Sequence changes in a minibinder against an N-acetylglutamate synthase-like acetyltransferase

The target is an N-acetylglutamate synthase-like acetyltransferase of the GNAT family, from Bacteroidota.

Target sequence: MNSAIVIRKYKREDKDALLKIMHNNVPKYFAETEIDDYEEYLDNEVQDYYVAIMDEKIIAGAGINYDKDKQLAKISWDLVDTGYHHQGIGSLLLNHRLEVISAKKNIKSIIVRTSQHAYEFYEKKGFKLLERHINYWAEGFHMYKMSYSKLQSS

Starting binder sequence: MTEEERRIAEGRRLADEFIAEVERIQADHAEARARSGDPAAPLKTFKRRVRAAYRRVYASGPEPPYIELVEEHKDQVIYEARQEYRRQQQ

Predicted structure:
Amino acid sequence: MNSAIVIRKYKREDKDALLKIMHNNVPKYFAETEIDDYEEYLDNEVQDYYVAIMDEKIIAGAGINYDKDKQLAKISWDLVDTGYHHQGIGSLLLNHRLEVISAKKNIKSIIVRTSQHAYEFYEKKGFKLLERHINYWAEGFHMYKMSYSKLQSS
Amino acid sequence: MTEEERRIAEGRRLADEFIAEVERIQADHAEARARSGDPAAPLKTFKRRVRAAYRRVYASGPEPPYIELVEEHKDQVIYEARQEYRRQQQ
């Protein structure tokens, strides 16, 4: 029996499951101080946020936020249950969001601000490094600002 | 005054109000840091308050130069507070 992955929009009921996944990703993939940043995001800053579900369990979350004039899309808060890393779930959620963004006529650029732990993932998906800031998130957690290089090139 | 000119003036007013609010939040943060032995709790409160102030301006829809300035200022003051926290961990 294949375990199908369902992607749907985030609902407020999903918050506790996502925070548990976030806690399990600390300290290796996120700094401890980012836990309260993610909680604030889920409570007050969600725009287009998606969850991935396998076997009726939320195993990942990932979102899109837009600037006010709706020309810039920001890839936001990609989080995968540690037990499900390296199974293509991150790629599935990114591809879904890139498709959502491509359907919007006003978007001129797509960026992500991530850490050294995920920058190679985004690079392989067609993002190019724009800026790097050492210890930006916390000691040992660097910020990589990247831009999607394939938007509207063809 | 045209409608566009009114929107620009309102955007400037909202940006100025945000900067003033952040200055008050920074003063409160400095006091909280001075009293606290746990630097993580003041940092959490500071970030929450600055982001809440930003969200109020964002919801009001100021013209792009002012909303970008407000967002950059939000990011800068949060960054500086993180660096202060990091130094305390040494």

Every structure and binding effect described here is a computational prediction; none has been measured in the laboratory.

The first mutant takes the starting design as its template and carries two mutations in the binder, glutamate in place of Asp28 and valine in place of Lys44. Asp28, on the first helix, has no steady contact with the target, while Lys44, on the second helix, lies against the target's Asp36. The predicted effect of the pair on binding is favorable, by a plain margin, and both mutations pass into the template. Val44 still lies against Asp36, and the binder's Arg51 now also rests on the target's Asp37. These contacts do not clearly explain the gain, since valine gives up a positive charge beside an acid.

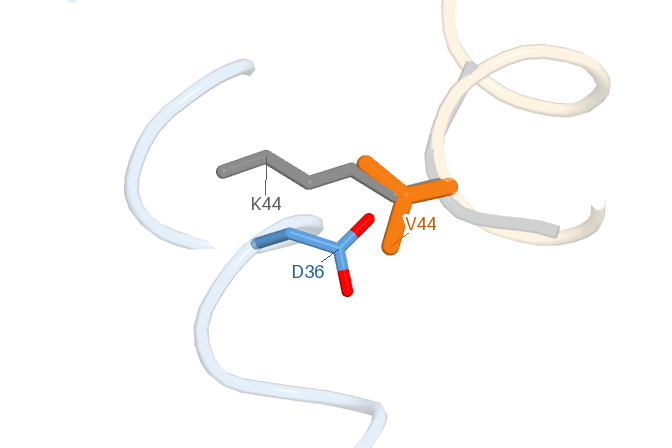
Close-up of valine in place of Lys44 on the binder, with the old side chain in gray, the new one in orange and the target's Asp36 in blue. These views use one predicted model apiece and draw its polar contacts as dashes; some don't hold up in repeat predictions, and the text doesn't count them.

The next mutant has arginine in place of Glu4 and tryptophan in place of Arg86. Glu4, on the first helix, touches nothing on the target; Arg86, on the third helix, packs against the target's Glu139 and forms a salt bridge with it. Per the model, the two mutations together probably enhance recognition of the target, and by a large margin, so both join the template. Arg4 remains free of contacts, whereas Trp86 covers Thr33, Ala138 and Glu139. Elsewhere, the binder's Arg48 gains a salt bridge with Asp36 as Lys47 loses its own, and Arg82 gains a hydrogen bond to the backbone of Trp137. The broad aromatic side chain probably buries more of the target than arginine does, though the mutations are not separated.

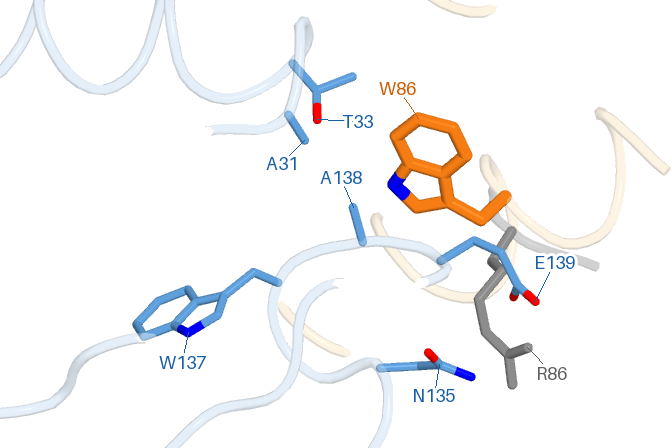
Close-up of tryptophan in place of Arg86 on the binder, near the target's Thr33, Trp137, Ala138 and Glu139.

Histidine in place of Arg51 and phenylalanine in place of Tyr79 make up the following mutant. In the template, Arg51 forms a salt bridge with the target's Asp37, and Tyr79, on the third helix, packs on Tyr136. The His51, Phe79 form of the binder is predicted to grip the target far less tightly, and the template stands. The model settles on no reliable placement for this mutant, so its new contacts cannot be read. Histidine is a weaker positive partner for an aspartate than arginine, which may contribute, but the share of each mutation is unknown.

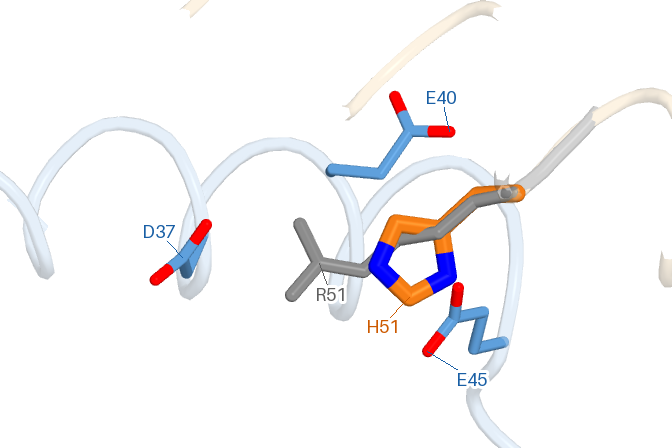
Close-up of histidine in place of Arg51 on the binder, near the target's Asp37, Glu40 and Glu45.

Another mutant combines leucine in place of Lys47 with lysine in place of Arg55. Lys47 bonds to the backbone of Thr33 and forms a salt bridge with Asp37; Arg55, further along the same helix, pairs with both Glu40 and Glu45 and packs on Asn44. The predicted effect on binding is strongly unfavorable, and neither mutation is kept. Again no dependable pose emerges. Leucine cannot replace the charge of Lys47, a likely part of the loss, while Lys55 keeps its charge and its effect stays unresolved.

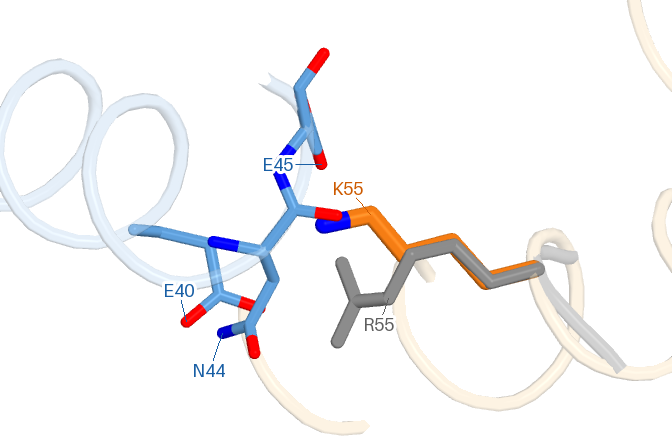
Close-up of lysine in place of Arg55, laid onto the earlier design's pose, near the target's Glu40, Asn44 and Glu45.

A single mutation comes next, alanine in place of Pro64, a loop residue that only grazes the target's Asp69. Per the model, it probably leaves recognition of the target intact, and the template is unchanged. Ala64 has no steady contact, while the binder's Tyr58 gains a hydrogen bond to Gln47. So little contact is at stake here that a neutral result seems reasonable.

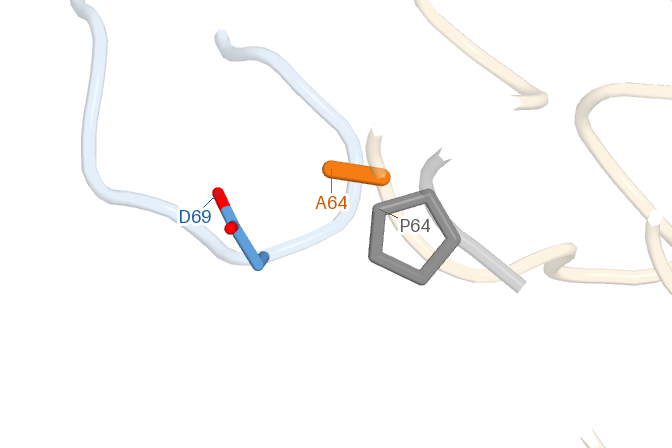
Close-up of alanine in place of Pro64 on the binder, near the target's Asp69.

Arg55 is tested alone in the mutant with aspartate in its place; the arginine's partners are still Glu40 and Glu45, with Asn44 alongside. The Asp55 form of the binder is predicted to grip the target far less tightly, so Arg55 stays. The model finds no trustworthy pose. The likely reason is charge, as an acid now faces two target acids.

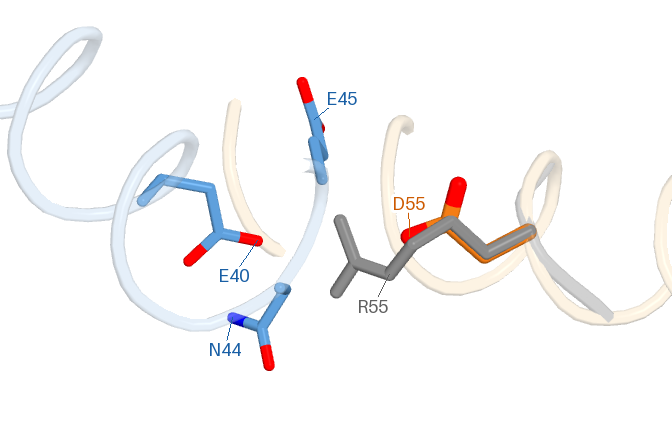
Close-up of aspartate in place of Arg55, laid onto the earlier design's pose, near the target's Glu40, Asn44 and Glu45.

The mutant that follows has leucine in place of Tyr58 and arginine in place of Trp86. Tyr58 packs on the target's Lys68, and Trp86 covers Thr33, Ala138 and Glu139. The predicted effect on binding is again strongly unfavorable, and the template keeps both aromatic residues. Leu58 retains only a hydrogen bond from its backbone to Lys68, and Arg86 restores the salt bridge with Glu139. Arg82 loses its hydrogen bonds to the backbone of Tyr136 and Trp137 but pairs with Asp37. The regained ionic contact apparently does not compensate for the lost aromatic surface, although the two mutations cannot be told apart.

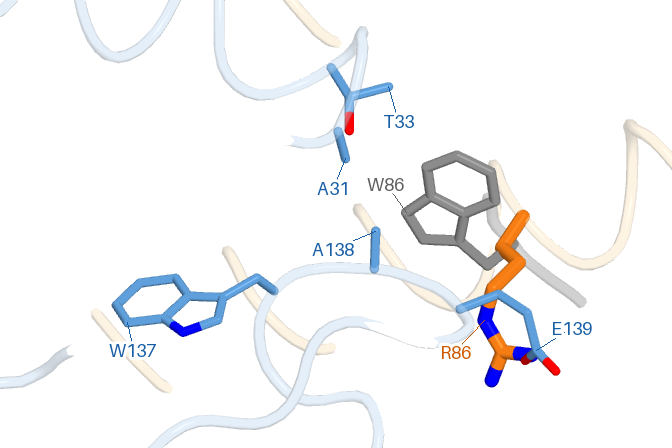
Close-up of arginine in place of Trp86 on the binder, near the target's Thr33, Trp137, Ala138 and Glu139.

Serine in place of Glu68 is the sole change in the next mutant. Glu68 sits at the start of the third helix and has no steady contact with the target. Per the model, the mutation probably enhances recognition of the target, by a plain margin, and Ser68 enters the template. It forms hydrogen bonds with Asp67 and Asp69, one of them to Asp69 from its own backbone. Nearby, Ile67 gains a backbone hydrogen bond to Asp69, Pro64 packs on the same residue, and Tyr58 bonds to Gln47. A small, neutral, polar residue probably suits this acidic spot better than a glutamate.

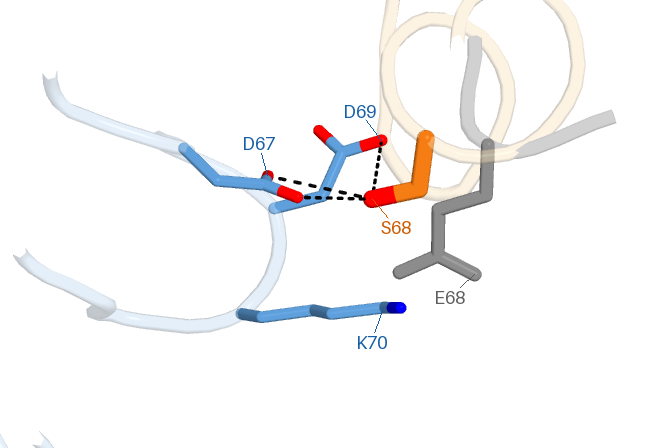
Close-up of serine in place of Glu68 on the binder, near the target's Asp67, Asp69 and Lys70.

Asparagine in place of Lys47 also stands alone. Lys47 bonds to the backbone of Thr33 and both packs on and pairs with Asp37. The Asn47 form of the binder is predicted to grip the target far less tightly, and Lys47 is retained. Asn47 has only a marginal contact with Asp37. Arg51 gains a salt bridge with Glu45, but Ile67 and Ser68 lose hydrogen bonds to the Asp67 and Asp69 region. Asparagine has no charge to offer Asp37, which probably accounts for much of the loss.

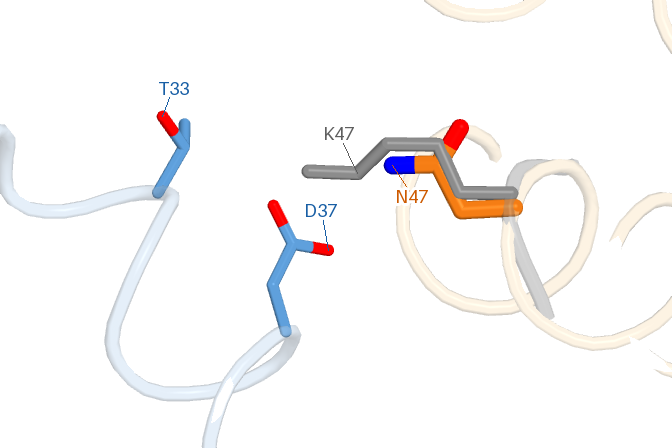
Close-up of asparagine in place of Lys47 on the binder, near the target's Thr33 and Asp37.

A further mutant puts lysine in place of both Arg48 and Arg51. Arg48 pairs with the target's Asp36 and packs on Glu40, and Arg51 pairs with Asp37. The predicted effect on binding is unfavorable, though not among the most severe, and both arginines stay. Lys51 keeps its salt bridge, whereas Lys48 loses its own and only skims Glu40; Lys47 also loses its bond to the backbone of Thr33. Positive charge alone seems insufficient here, perhaps because lysine offers fewer hydrogen-bonding groups than arginine.

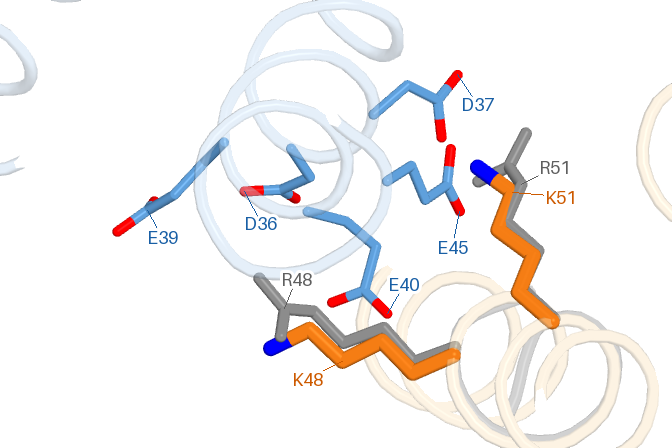
Close-up of lysine in place of Arg48 and Arg51 on the binder, near the target's Asp36, Asp37, Glu40 and Glu45.

Next come tyrosine in place of Leu43 and tyrosine in place of Gln90, near the binder's end. Leu43 makes slight contact with the target's Thr33, and Gln90 with Glu139. Per the model, the pair probably impairs recognition of the target, and severely, so the template is unchanged. Yet Tyr43 packs on Thr33, and Tyr90 packs on and bonds to Glu139. Hydrogen bonds from Tyr58, Ile67 and Ser68 disappear, but the contacts do not fully explain so large a loss.

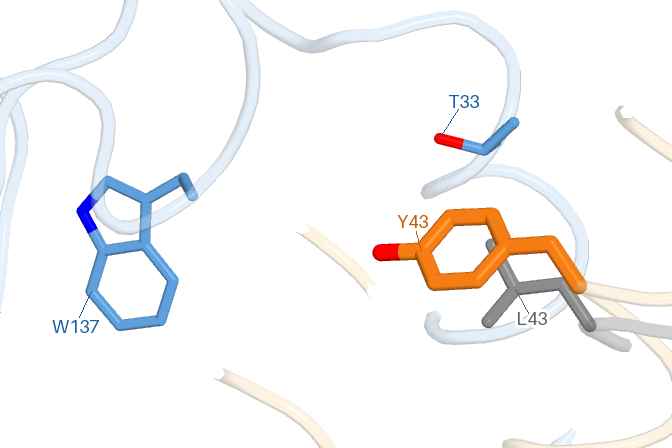
Close-up of tyrosine in place of Leu43 on the binder, near the target's Thr33 and Trp137.

Two third-helix residues change together in the mutant with serine in place of Asp75 and tyrosine in place of Arg82. Asp75 forms a salt bridge with the target's Arg113; Arg82 packs on Tyr136 and Trp137 and bonds to the backbone of both. The Ser75, Tyr82 form of the binder is predicted to grip the target far less tightly, and the template keeps the original pair. The model gives no pose firm enough to interpret. Serine cannot supply the charge that pairs with Arg113, one plausible factor among two changes.

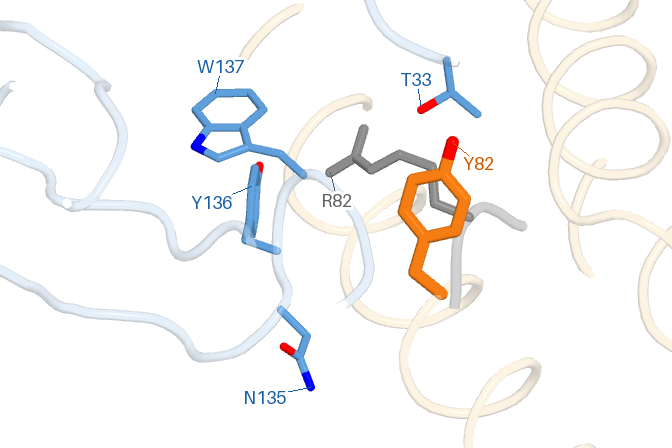
Close-up of tyrosine in place of Arg82 on the binder, near the target's Thr33, Asn135, Tyr136 and Trp137.

Leucine in place of Tyr66 and glutamine in place of Glu72 form another double mutant. Tyr66 touches the target through a backbone hydrogen bond to Asp69, and Glu72 forms a salt bridge with Lys70. The predicted effect on binding is null, and the template is not replaced. Neither new residue has a steady contact. Ile67 and Ser68 also lose hydrogen bonds, while Tyr58 and Pro62 gain backbone hydrogen bonds to Lys68, which may offset the losses.

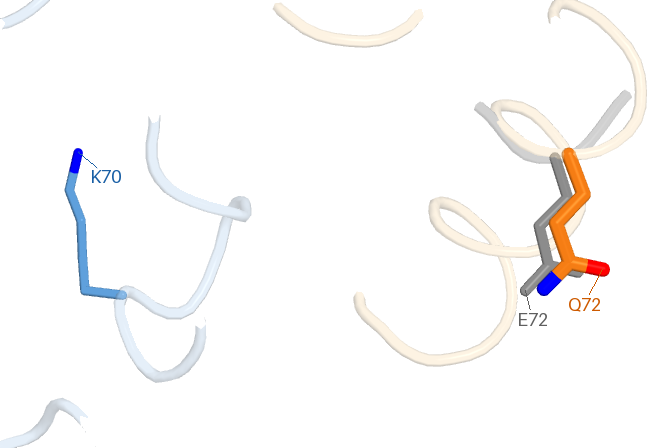
Close-up of glutamine in place of Glu72 on the binder, near the target's Lys70.

Arg55 changes once more, to glutamate, together with aspartate in place of Gln90. The arginine still pairs with Glu40 and Glu45, and Gln90 brushes Glu139. Per the model, the two mutations probably impair recognition of the target severely, and neither is adopted. Glu55 now lies close to Glu45, and Asp90 close to Glu139, each a pairing of like charges. Repulsion is the probable cause, in keeping with the result for aspartate alone at position 55.

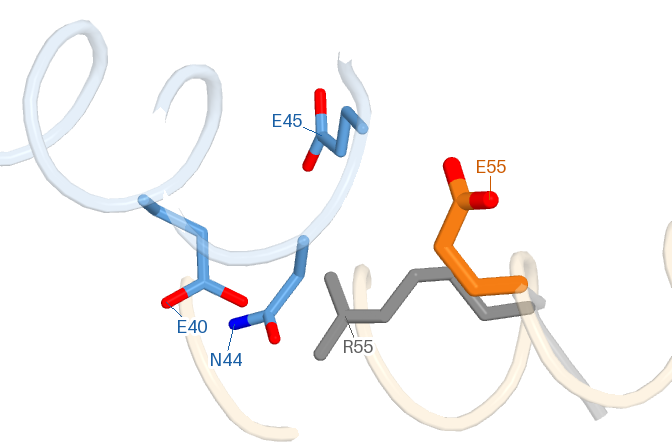
Close-up of glutamate in place of Arg55 on the binder, near the target's Glu40, Asn44 and Glu45.

Asparagine replaces both Asp75 and Gln90 in the mutant that follows. Asp75 holds its salt bridge with Arg113, and Gln90 its slight contact with Glu139. The Asn75, Asn90 form of the binder is predicted to grip the target less tightly, and the template remains as it is. Asn75 barely reaches Arg113, Asn90 is as marginal as the glutamine, and Ser68 loses its hydrogen bond to Asp67. Asparagine is close to aspartate in size but uncharged, so the missing salt bridge is a likely contributor.

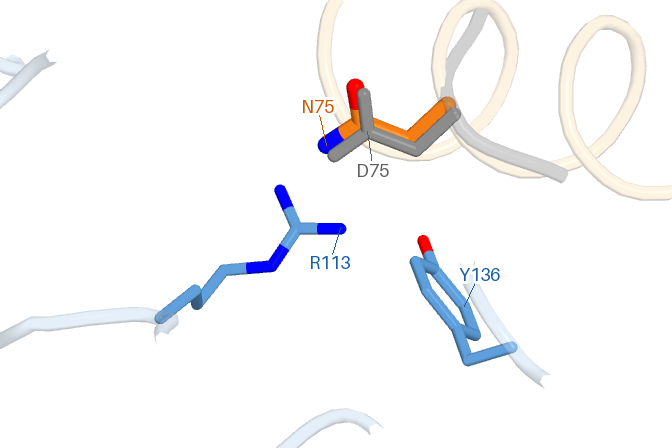
Close-up of asparagine in place of Asp75 on the binder, near the target's Arg113 and Tyr136.

The best design overall is therefore the template with Arg4, Glu28, Val44, Ser68 and Trp86, predicted to bind far better than the starting design.

Final binder sequence: MTERERRIAEGRRLADEFIAEVERIQAEHAEARARSGDPAAPLVTFKRRVRAAYRRVYASGPEPPYISLVEEHKDQVIYEARQEYWRQQQ

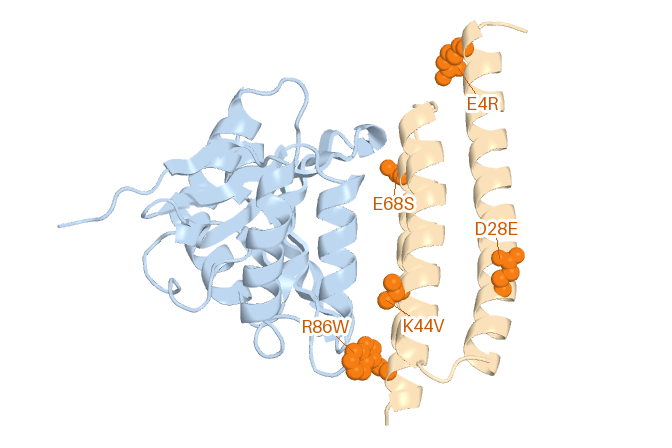
The whole final complex, with the target in pale blue, the binder in pale orange and the side chains that differ from the start shown as orange spheres.

The predictions favor a binder whose second helix presents positive charge to the target's acidic surface. Lys47 and Arg55 are the best-supported positions, because a neutral residue at 47 and an acid at 55 are each predicted to be very costly alone. Arginine appears preferable to lysine at 48 and 51, though only as a pair. On the third helix, an aspartate at 75 suits Arg113, and an arginine at 82 and a broad aromatic residue at 86 suit the stretch from Tyr136 to Glu139; these three rest on combined mutations and are less certain. Position 68 favors a small polar residue over an acid, near Asp67 and Asp69. Position 64 tolerates alanine, and the joint change at 66 and 72 costs little. What the predictions advise against is acidic side chains facing Glu40 and Glu45, and the loss of charge where a salt bridge already exists at 47. They also give no support for changing Gln90, although it is never tested alone, and they show that added contacts do not by themselves promise better predicted binding.